User: The target is the bacterial transcription termination/antitermination protein NusG.

Target sequence: MRWYVLHTMSGFEDKVAQTLEHMKEHGQLNDEIDRIVVPCELKLESVKGKKRTVRRKMYPGYVLVHMLLTNENQMKLKRVQGVIGFIGSANAPQPLSQSEADAIFRRMESEEPVLETSYQVNDTVKVLSGPFTEAIGKVKEIDAERRKVKILISLFGRDTQLELDFDQIEPFAPEEQKAAQT

Starting nanobody, numbered sequentially along the chain: QVQLQESGGGLVQAGGSLRLSCAASGGTFINYAMGWFRQAPGKEREFVAASGWYRDKTYYADSVRGRFTISRDNAKNTVYLEMNSLKPEDTAVYYCAAARWFNRGAPTEETYDFWGQGTQVTVSS

Co-folded model of the target and the binder:
Amino acid sequence: MRWYVLHTMSGFEDKVAQTLEHMKEHGQLNDEIDRIVVPCELKLESVKGKKRTVRRKMYPGYVLVHMLLTNENQMKLKRVQGVIGFIGSANAPQPLSQSEADAIFRRMESEEPVLETSYQVNDTVKVLSGPFTEAIGKVKEIDAERRKVKILISLFGRDTQLELDFDQIEPFAPEEQKAAQT
Amino acid sequence: QVQLQESGGGLVQAGGSLRLSCAASGGTFINYAMGWFRQAPGKEREFVAASGWYRDKTYYADSVRGRFTISRDNAKNTVYLEMNSLKPEDTAVYYCAAARWFNRGAPTEETYDFWGQGTQVTVSS
């Protein structure tokens, strides 16, 4: 069994995970899928000058599944409402390596607070953490209220949209080098 | 839905020991981070201990470190709190909590999605 990544519609991560849990409880998935994870971490947020701890999704639009990959399992999961597909090629889901999975789970244990930086559509950014660390992407959408950005990156030879927190990316451009002098 | 049932509370003399249990039904217990919280009369609920599902990492409030031990039995869908060297200030209602989709136990109530009804622990002097 390996870790695979489901791409979901924005905001459907919990619904997809709950549907999979329900299917497992009712014997529709058997022992072929044993863990379902929506990666989250704790963050400090400064609101009106007060800090508070919030729970944030590390990879909005993605759900991790530890499973035995079969054609039947692929079909079952692709039919779940809100699932767009598996990360990888169209007919060949790419599993996470053990080290990639461990990196995700260790970052879920992090308590480090990060204050947010403002971003704009079409900014070029570098991913700082997670399985996509060092990837270069372009900001496509910004949700300042939820403190999320959607970026377009190349993943496994395919363009992939990834939703991240503001603190999981940094500006990537020659002009941004001068900001580091502070 | 996930339901949590605490047991093992009661009256004990200072210096004594108790073991609390929390049985989970429904859901997928192996995916949950589990925690214990307590609330003394007239006080806010406070963190006691937590156990993640990844690498069995455990966390303790400073006031209980070295005296309390959290553990879990995934085969029985149960989390335990072994309480030793009990003090009168440990008197409280103890709550079991579970966090869905989150591998880390944490000291904040926001991370927990499901809560038990609580079990009373009273430590007499």
């Amino acid at each position: 069994m390996r870790w695979y990544v489901l791409h979901t519609m924005s905001g459907f991560e919990d619904k997809v995970a709950q549907t999979l849990e329900h299917m497992k409880e009712h014997g529709q998935l058997n022992d072929e899928i044993d863990r379902i994870v929506v990666p989250c971490e704790l963050k400090l947020e400064s609101v009106k000058g007060k800090k508070r701890t919030v729970r944030r999704k590390m990879y909005p639009g993605y759900v991790l599944v530890h499973m035995l990959l079969t054609n039947e399992n692929q079909m079952k999961l692709k039919r779940v409402q809100g699932v767009i597909g598996f990360i990888g090629s169209a007919n060949a889901p790419q599993p996470l390596s053990q080290s990639e999975a461990d990196a995700i789970f260790r970052r879920m244990e992090s308590e480090e607070p990060v204050l947010e930086t403002s971003y704009q559509v079409n900014d070029t950014v570098k991913v700082l953490s997670g399985p996509f660390t060092e990837a270069i992407g372009k900001v496509k959408e910004i949700d300042a209220e939820r403190r999320k950005v959607k970026i377009l990156i190349s993943l496994f030879g395919r363009d992939t949209q990834l939703e991240l927190d503001f603190d999981q990316i940094e500006p990537f451009a020659p002009e941004e080098q001068k900001a580091a002098q502070t | 839905q996930v339901q949590l049932q605490e047991s093992g509370g009661g009256l004990v003399q200072a210096g004594g020991s108790l073991r609390l249990s929390c049985a989970a039904s429904g859901g997928t217990f192996i995916n949950y981070a589990m925690g214990w919280f307590r609330q003394a009369p007239g006080k806010e609920r406070e963190f006691v201990a937590a156990s993640g599902w990844y690498r069995d990492k455990t966390y303790y409030a400073d006031s209980v470190r070295g005296r309390f031990t959290i553990s879990r039995d995934n085969a029985k869908n149960t989390v335990y709190l072994e309480m030793n060297s009990l003090k009168p200030e440990d008197t409280a209602v103890y709550y079991c909590a579970a966090a869905r989709w989150f591998n880390r136990g944490a000291p904040t109530e926001e991370t927990y999605d499901f809560w038990g009804q609580g079990t009373q622990v009273t430590v007499s002097s």

Reply: Every structure and binding effect discussed here is computed rather than measured.

User: Would the binder's Glu110Asn variant bind less well than the starting design?

Reply: No, it is predicted to bind about as well. In CDR3, Glu110 has no lasting target contact, whereas asparagine hydrogen-bonds to the backbone of target Thr53. That bond brings no clear benefit, so the starting sequence remains the working design.

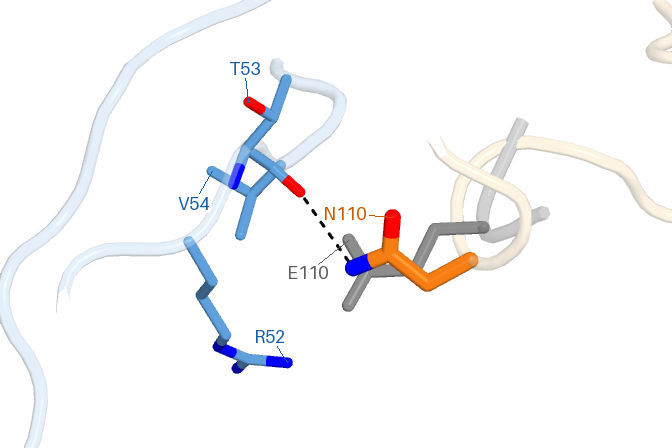
Glu110Asn beside target Arg52, Thr53 and Val54, with the old side chain gray, the new one orange and target residues blue. Dashes in these pictures mark polar contacts in a single prediction; the description keeps to bonds found in a majority of the models.

User: Briefly, what does Tyr32Ile do to binding?

Reply: It greatly impairs predicted binding and is dropped. Tyr32 in CDR1 hydrogen-bonds to target Glu21, which an isoleucine side chain cannot do. Losing that bond is a plausible cause, though the variant cannot be placed reliably on the target.

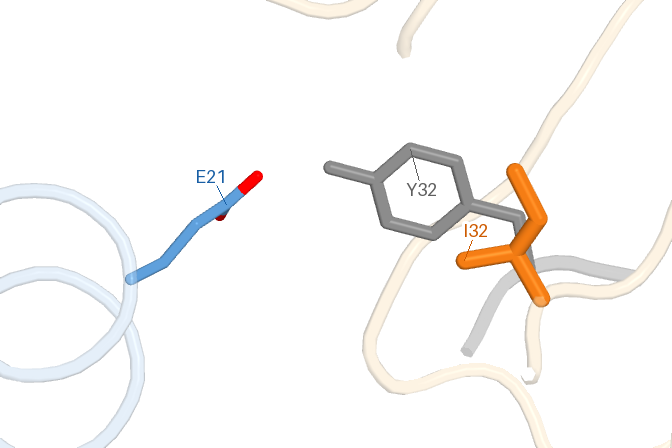
Tyr32Ile beside target Glu21.

User: Is Gly26Lys affinity-enhancing, affinity-reducing or neutral?

Reply: Affinity-reducing in the predictions, so glycine stays. Gly26 in CDR1 only grazes target Glu25, and lysine finds no steady partner. Binder Lys57 gains a salt bridge to target Glu109, but binder Thr28 loses its packing and backbone hydrogen bond with target Glu21. Replacing the flexible glycine may unsettle CDR1.

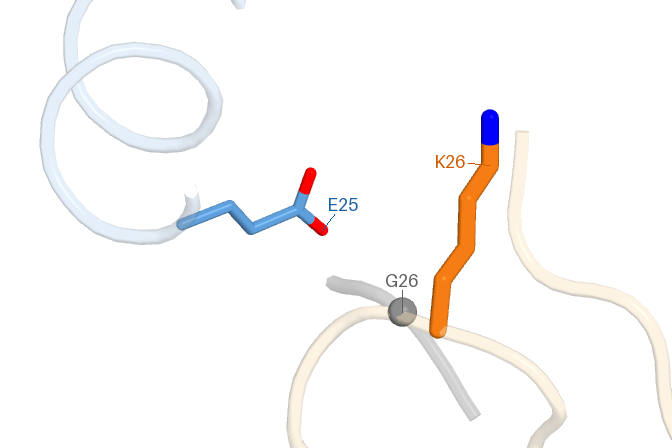
Gly26Lys near target Glu25.

User: With Gly27Arg, would the binder hold the target more firmly?

Reply: Yes, a firmer hold is predicted. This CDR1 position keeps its backbone hydrogen bond to target Glu25 and now packs against it too. Neighbouring Thr28 gains packing and hydrogen bonds with the same glutamate, giving up its backbone bond to target Glu21. A long, positive side chain plausibly suits this acidic spot. Arg27 enters the working design.

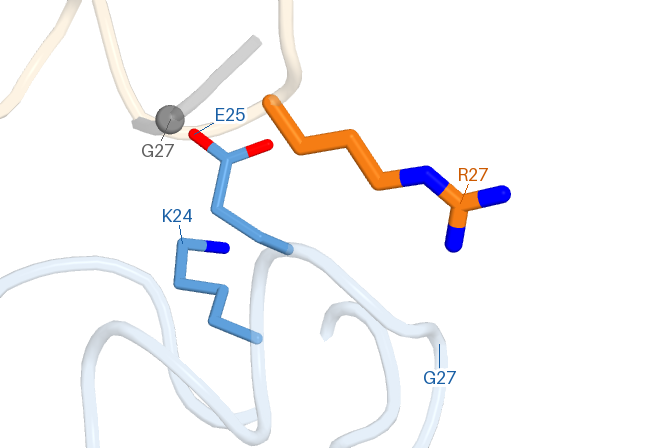
Gly27Arg near target Lys24, Glu25 and Gly27, with the old binder laid onto the new pose.

User: Would Gly26Gln/Arg27Gln/Arg100Asp/Arg104Lys bind less well than the working design?

Reply: Yes, far less well by prediction, and it is discarded. In the working design, Arg27 rests against target Glu25. In CDR3, Arg100 forms a salt bridge with target Glu21, and Arg104 lies against target Leu42, Met108 and Glu109. Aspartate at 100 could repel Glu21, but with no dependable model of the complex and simultaneous changes, the cause stays uncertain.

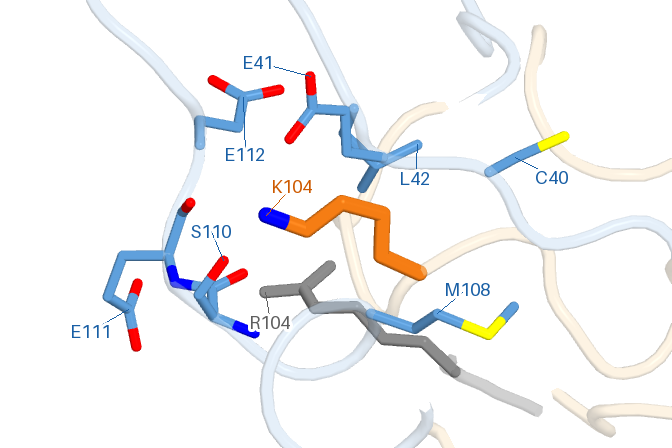
Arg104Lys near target Leu42, Met108, Ser110 and Glu111, with the variant laid onto the earlier design's pose.

User: In short, how does Arg27Gly/Trp53Pro/Tyr54Phe/Arg100Ser affect binding?

Reply: It severely impairs predicted binding and is not kept. The new contacts are too uncertain to describe. In CDR2, Trp53 normally covers target Trp3, Arg35, Val37 and Phe105, while Tyr54 hydrogen-bonds to target Asp102. Proline lacks the broad aromatic surface and phenylalanine lacks the hydroxyl. The arginines facing target Glu25 and Glu21 also go, so any of these losses could contribute.

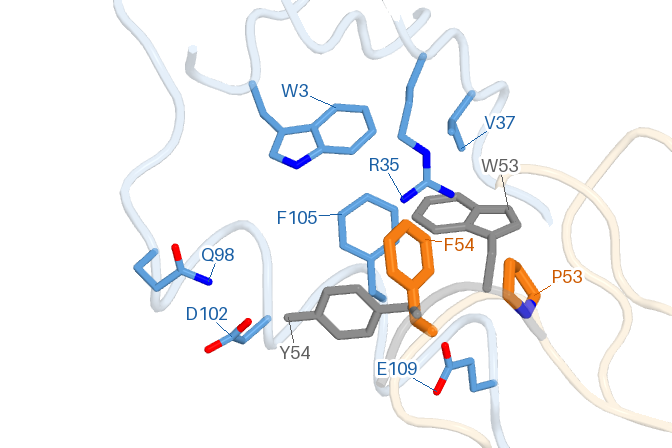
Trp53Pro/Tyr54Phe among target Trp3, Arg35, Val37, Asp102 and Phe105.

User: How would you classify the effect of Asn103Asp on affinity?

Reply: Strongly affinity-reducing, as modelled. Asn103 in CDR3 packs against target Met108, whereas aspartate sits against target Glu109, suggesting repulsion between negative charges. Binder Trp101 also loses its backbone bond to target Val38 and its packing with Asp14 and Gln18. The working design retains asparagine.

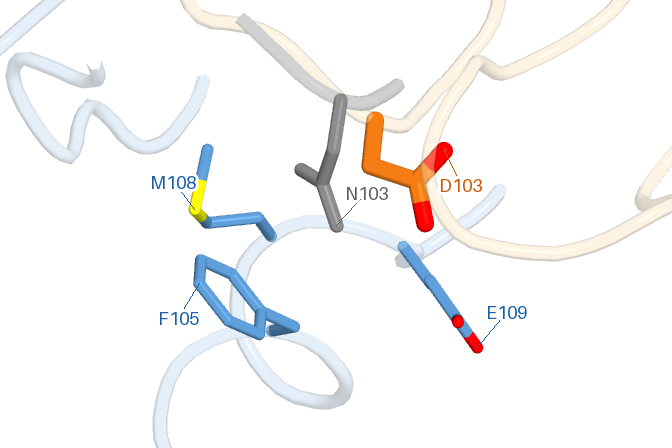
Asn103Asp beside target Phe105, Met108 and Glu109.

User: Would Thr28Asn/Asp56Gly/Glu110Asn/Thr111Val give a firmer hold?

Reply: Yes, the computed hold is firmer, and all four substitutions are carried forward. Like threonine, Asn28 hydrogen-bonds to target Glu25, but it also bonds to the backbone of target Glu21. Next door, binder Arg27 gains a salt bridge to target Asp31 and a backbone bond to target Lys24.

Binder position 56 has no steady contact either way, Asn110 bonds to the backbone of target Thr53, and Val111 packs against target Arg55 as threonine does. This variant alone cannot apportion the credit.

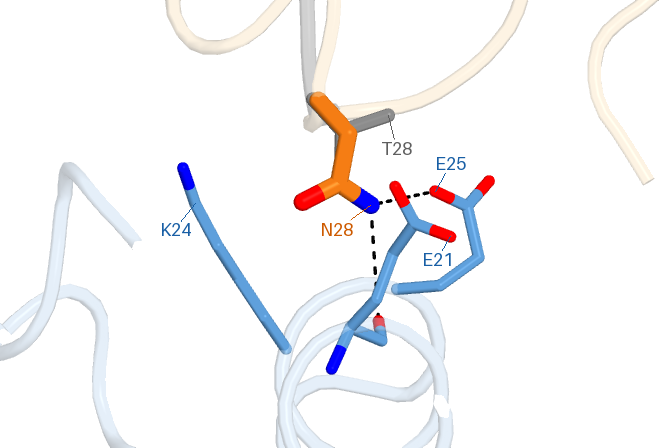
Thr28Asn beside target Glu21, Lys24 and Glu25.

User: Would the reversal Asn28Thr bind less well than this working design?

Reply: Yes, it is expected to bind less well. Threonine packs against target Glu21, Lys24 and Glu25 but lacks the bond to the Glu21 backbone, and binder Arg27 loses its links to target Lys24 and Asp31. This isolates Asn28 as a contributor, perhaps because it positions CDR1, and it stays.

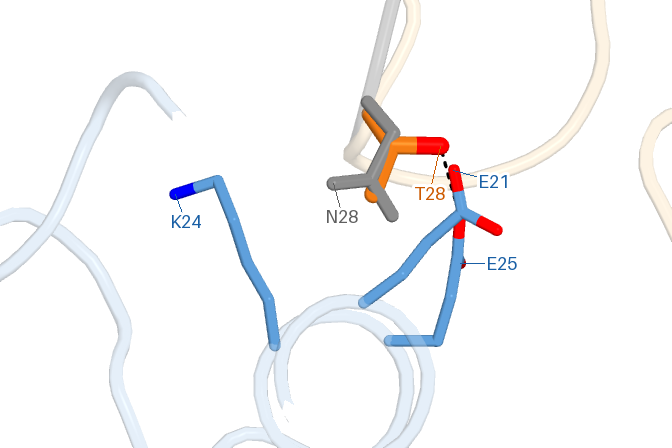
Asn28Thr beside target Glu21, Lys24 and Glu25.

User: Briefly, what does the binder's Arg55Asp do to binding?

Reply: It impairs predicted binding, so arginine stays. This CDR2 arginine forms a salt bridge with target Glu109, despite lying near the positive target Arg106. Aspartate replaces that bridge with a close pairing of negative charges, a likely penalty. Binder Tyr54 also loses its packing with Glu109, and binder Arg27 and Lys57 lose salt bridges.

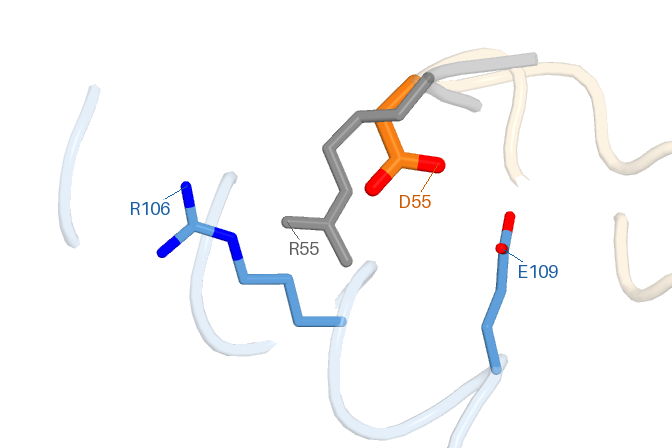
Binder Arg55Asp near target Arg106 and Glu109.

User: Does Arg27Lys/Tyr54Arg/Phe102Leu/Asp113Asn class as enhancing, reducing or neutral for affinity?

Reply: Sharply affinity-reducing in the predictions, and it is set aside. No trustworthy arrangement emerges, so only the old contacts offer clues. Binder Arg27 pairs with target Asp31, and binder Tyr54 bonds to target Asp102. In CDR3, Phe102 nestles against target Cys40, Leu42, Arg55 and Met108, and Asp113 pairs with target Arg55. Losing aromatic packing and charge pairing could both matter.

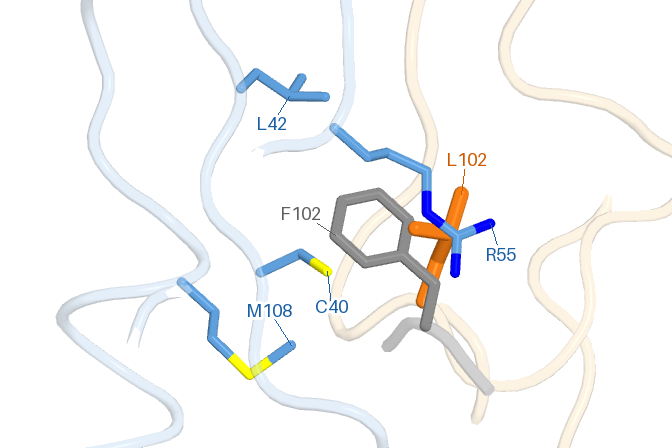
Phe102Leu among target Cys40, Leu42, Arg55 and Met108, with the variant laid onto the earlier design's pose.

User: If the binder carried Trp101Tyr, would it hold on more firmly?

Reply: No, less firmly according to the model. Trp101 in CDR3 spans target Asp14, Ala17, Gln18, Ile36, Val37 and Val38. Tyrosine keeps the backbone bond to Val38 and adds a hydrogen bond to target Glu21, but no longer packs against Asp14, Ile36 or Val37. The larger ring's coverage seems worth more than the new polar contact, and tryptophan stays.

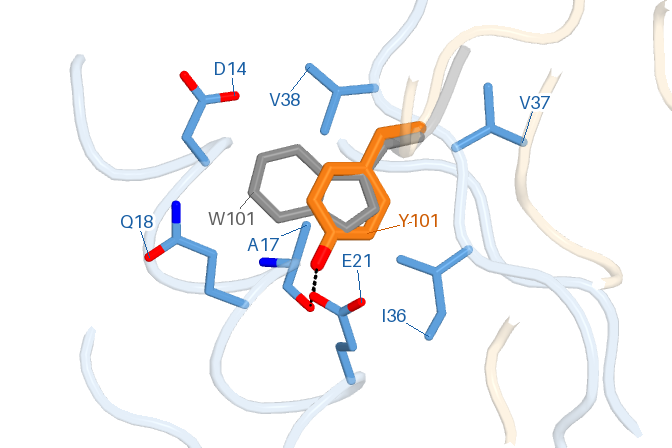
Trp101Tyr among target Asp14, Ala17, Gln18, Glu21 and Ile36 to Val38.

User: Would Ala33Ser/Ala99Ile bind less well than the working design?

Reply: No, it is predicted to bind better, and both substitutions are adopted. Position 33 in CDR1 has no persistent target contact with either residue, and position 99 in CDR3 only brushes target Arg55 before and after. Binder Asn31 gains packing with target Ile36 and loses a bond to the backbone of target Asp34. These contacts do not clearly explain the gain.

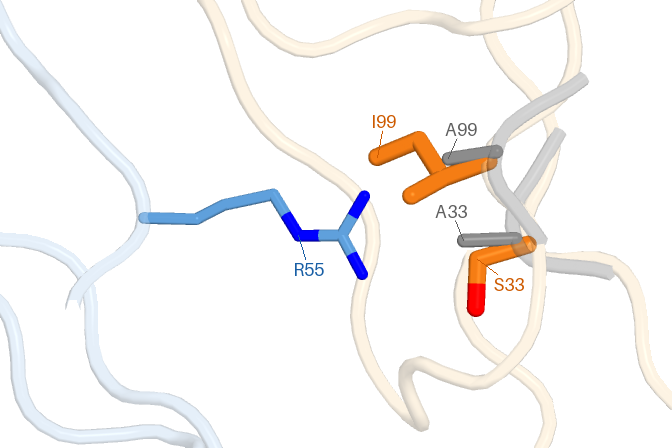
Ala33Ser/Ala99Ile shown with target Arg55.

User: In short, how does Gly26Asn/Asp113Trp affect binding?

Reply: It greatly impairs computed binding, and neither change is kept. Tryptophan lies against target Arg55 but cannot make aspartate's salt bridge. Asn26, like glycine, scarcely reaches target Glu25, yet binder Arg27 loses its backbone bonds to target Lys24 and Glu25, along with its Glu25 packing. The missing charge, a disturbed CDR1 or both could be responsible.

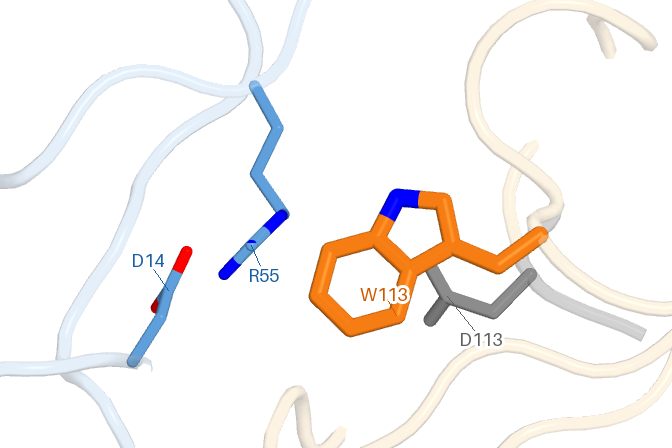
Asp113Trp near target Asp14 and Arg55.

User: Is Ile30Lys/Tyr54Ile affinity-enhancing, affinity-reducing or neutral?

Reply: Strongly affinity-reducing by prediction, so the working design stands. Ile30 in CDR1 packs against target Arg35 and bonds to it through the backbone, while lysine hardly meets it, possibly because both are positive. Ile54 touches target Trp3 and Phe105 but lacks tyrosine's hydrogen bond to target Asp102, and binder Trp53 loses its Phe105 packing. The effects of the two substitutions cannot be separated.

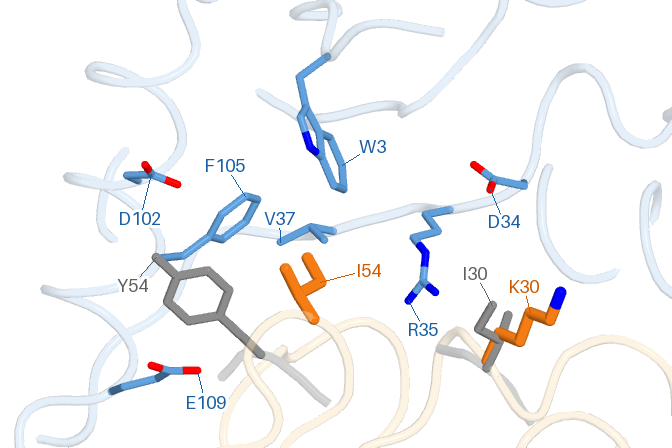
Ile30Lys/Tyr54Ile with target Trp3, Arg35, Asp102 and Phe105.

User: Which design comes out best overall?

Reply: The one carrying Gly27Arg/Thr28Asn/Ala33Ser/Asp56Gly/Ala99Ile/Glu110Asn/Thr111Val. It is predicted to bind far better than the start, with a confidently modelled interface.

Its sequence: QVQLQESGGGLVQAGGSLRLSCAASGRNFINYSMGWFRQAPGKEREFVAASGWYRGKTYYADSVRGRFTISRDNAKNTVYLEMNSLKPEDTAVYYCAAIRWFNRGAPTENVYDFWGQGTQVTVSS

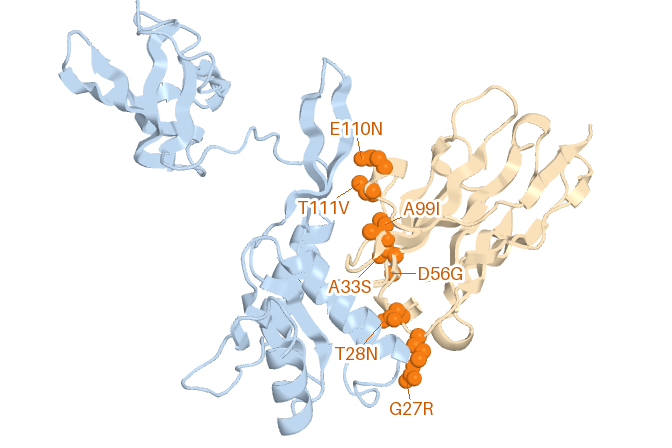
The whole final complex, with the target pale blue, the binder pale orange and side chains that differ from the start as orange spheres.

User: What does this target want from a binder?

Reply: In CDR1, the predictions favor a long, positive Arg27 by target Glu25 and Asp31, with hydrogen-bonding Asn28 and Tyr32 at target Glu21. In CDR3, they favor the broad ring of Trp101 across the target patch around Ala17 and Val38, and a neutral Asn103 beside target Met108.

Other preferences are less certain because they rest on combined substitutions. These are binder Ile30 against target Arg35, aromatic Trp53 and Tyr54 around target Phe105, aromatic Phe102 at target Leu42, and charged Arg100, Arg104 and Asp113 opposite target Glu21, Glu111 and Arg55, respectively. Binder Ser33 and Ile99 are favored as a pair, for unclear reasons.

The predictions argue against lysine in place of binder Gly26, isoleucine at 32, a smaller ring at 101, and aspartate at binder positions 55 or 103, where it faces target Glu109.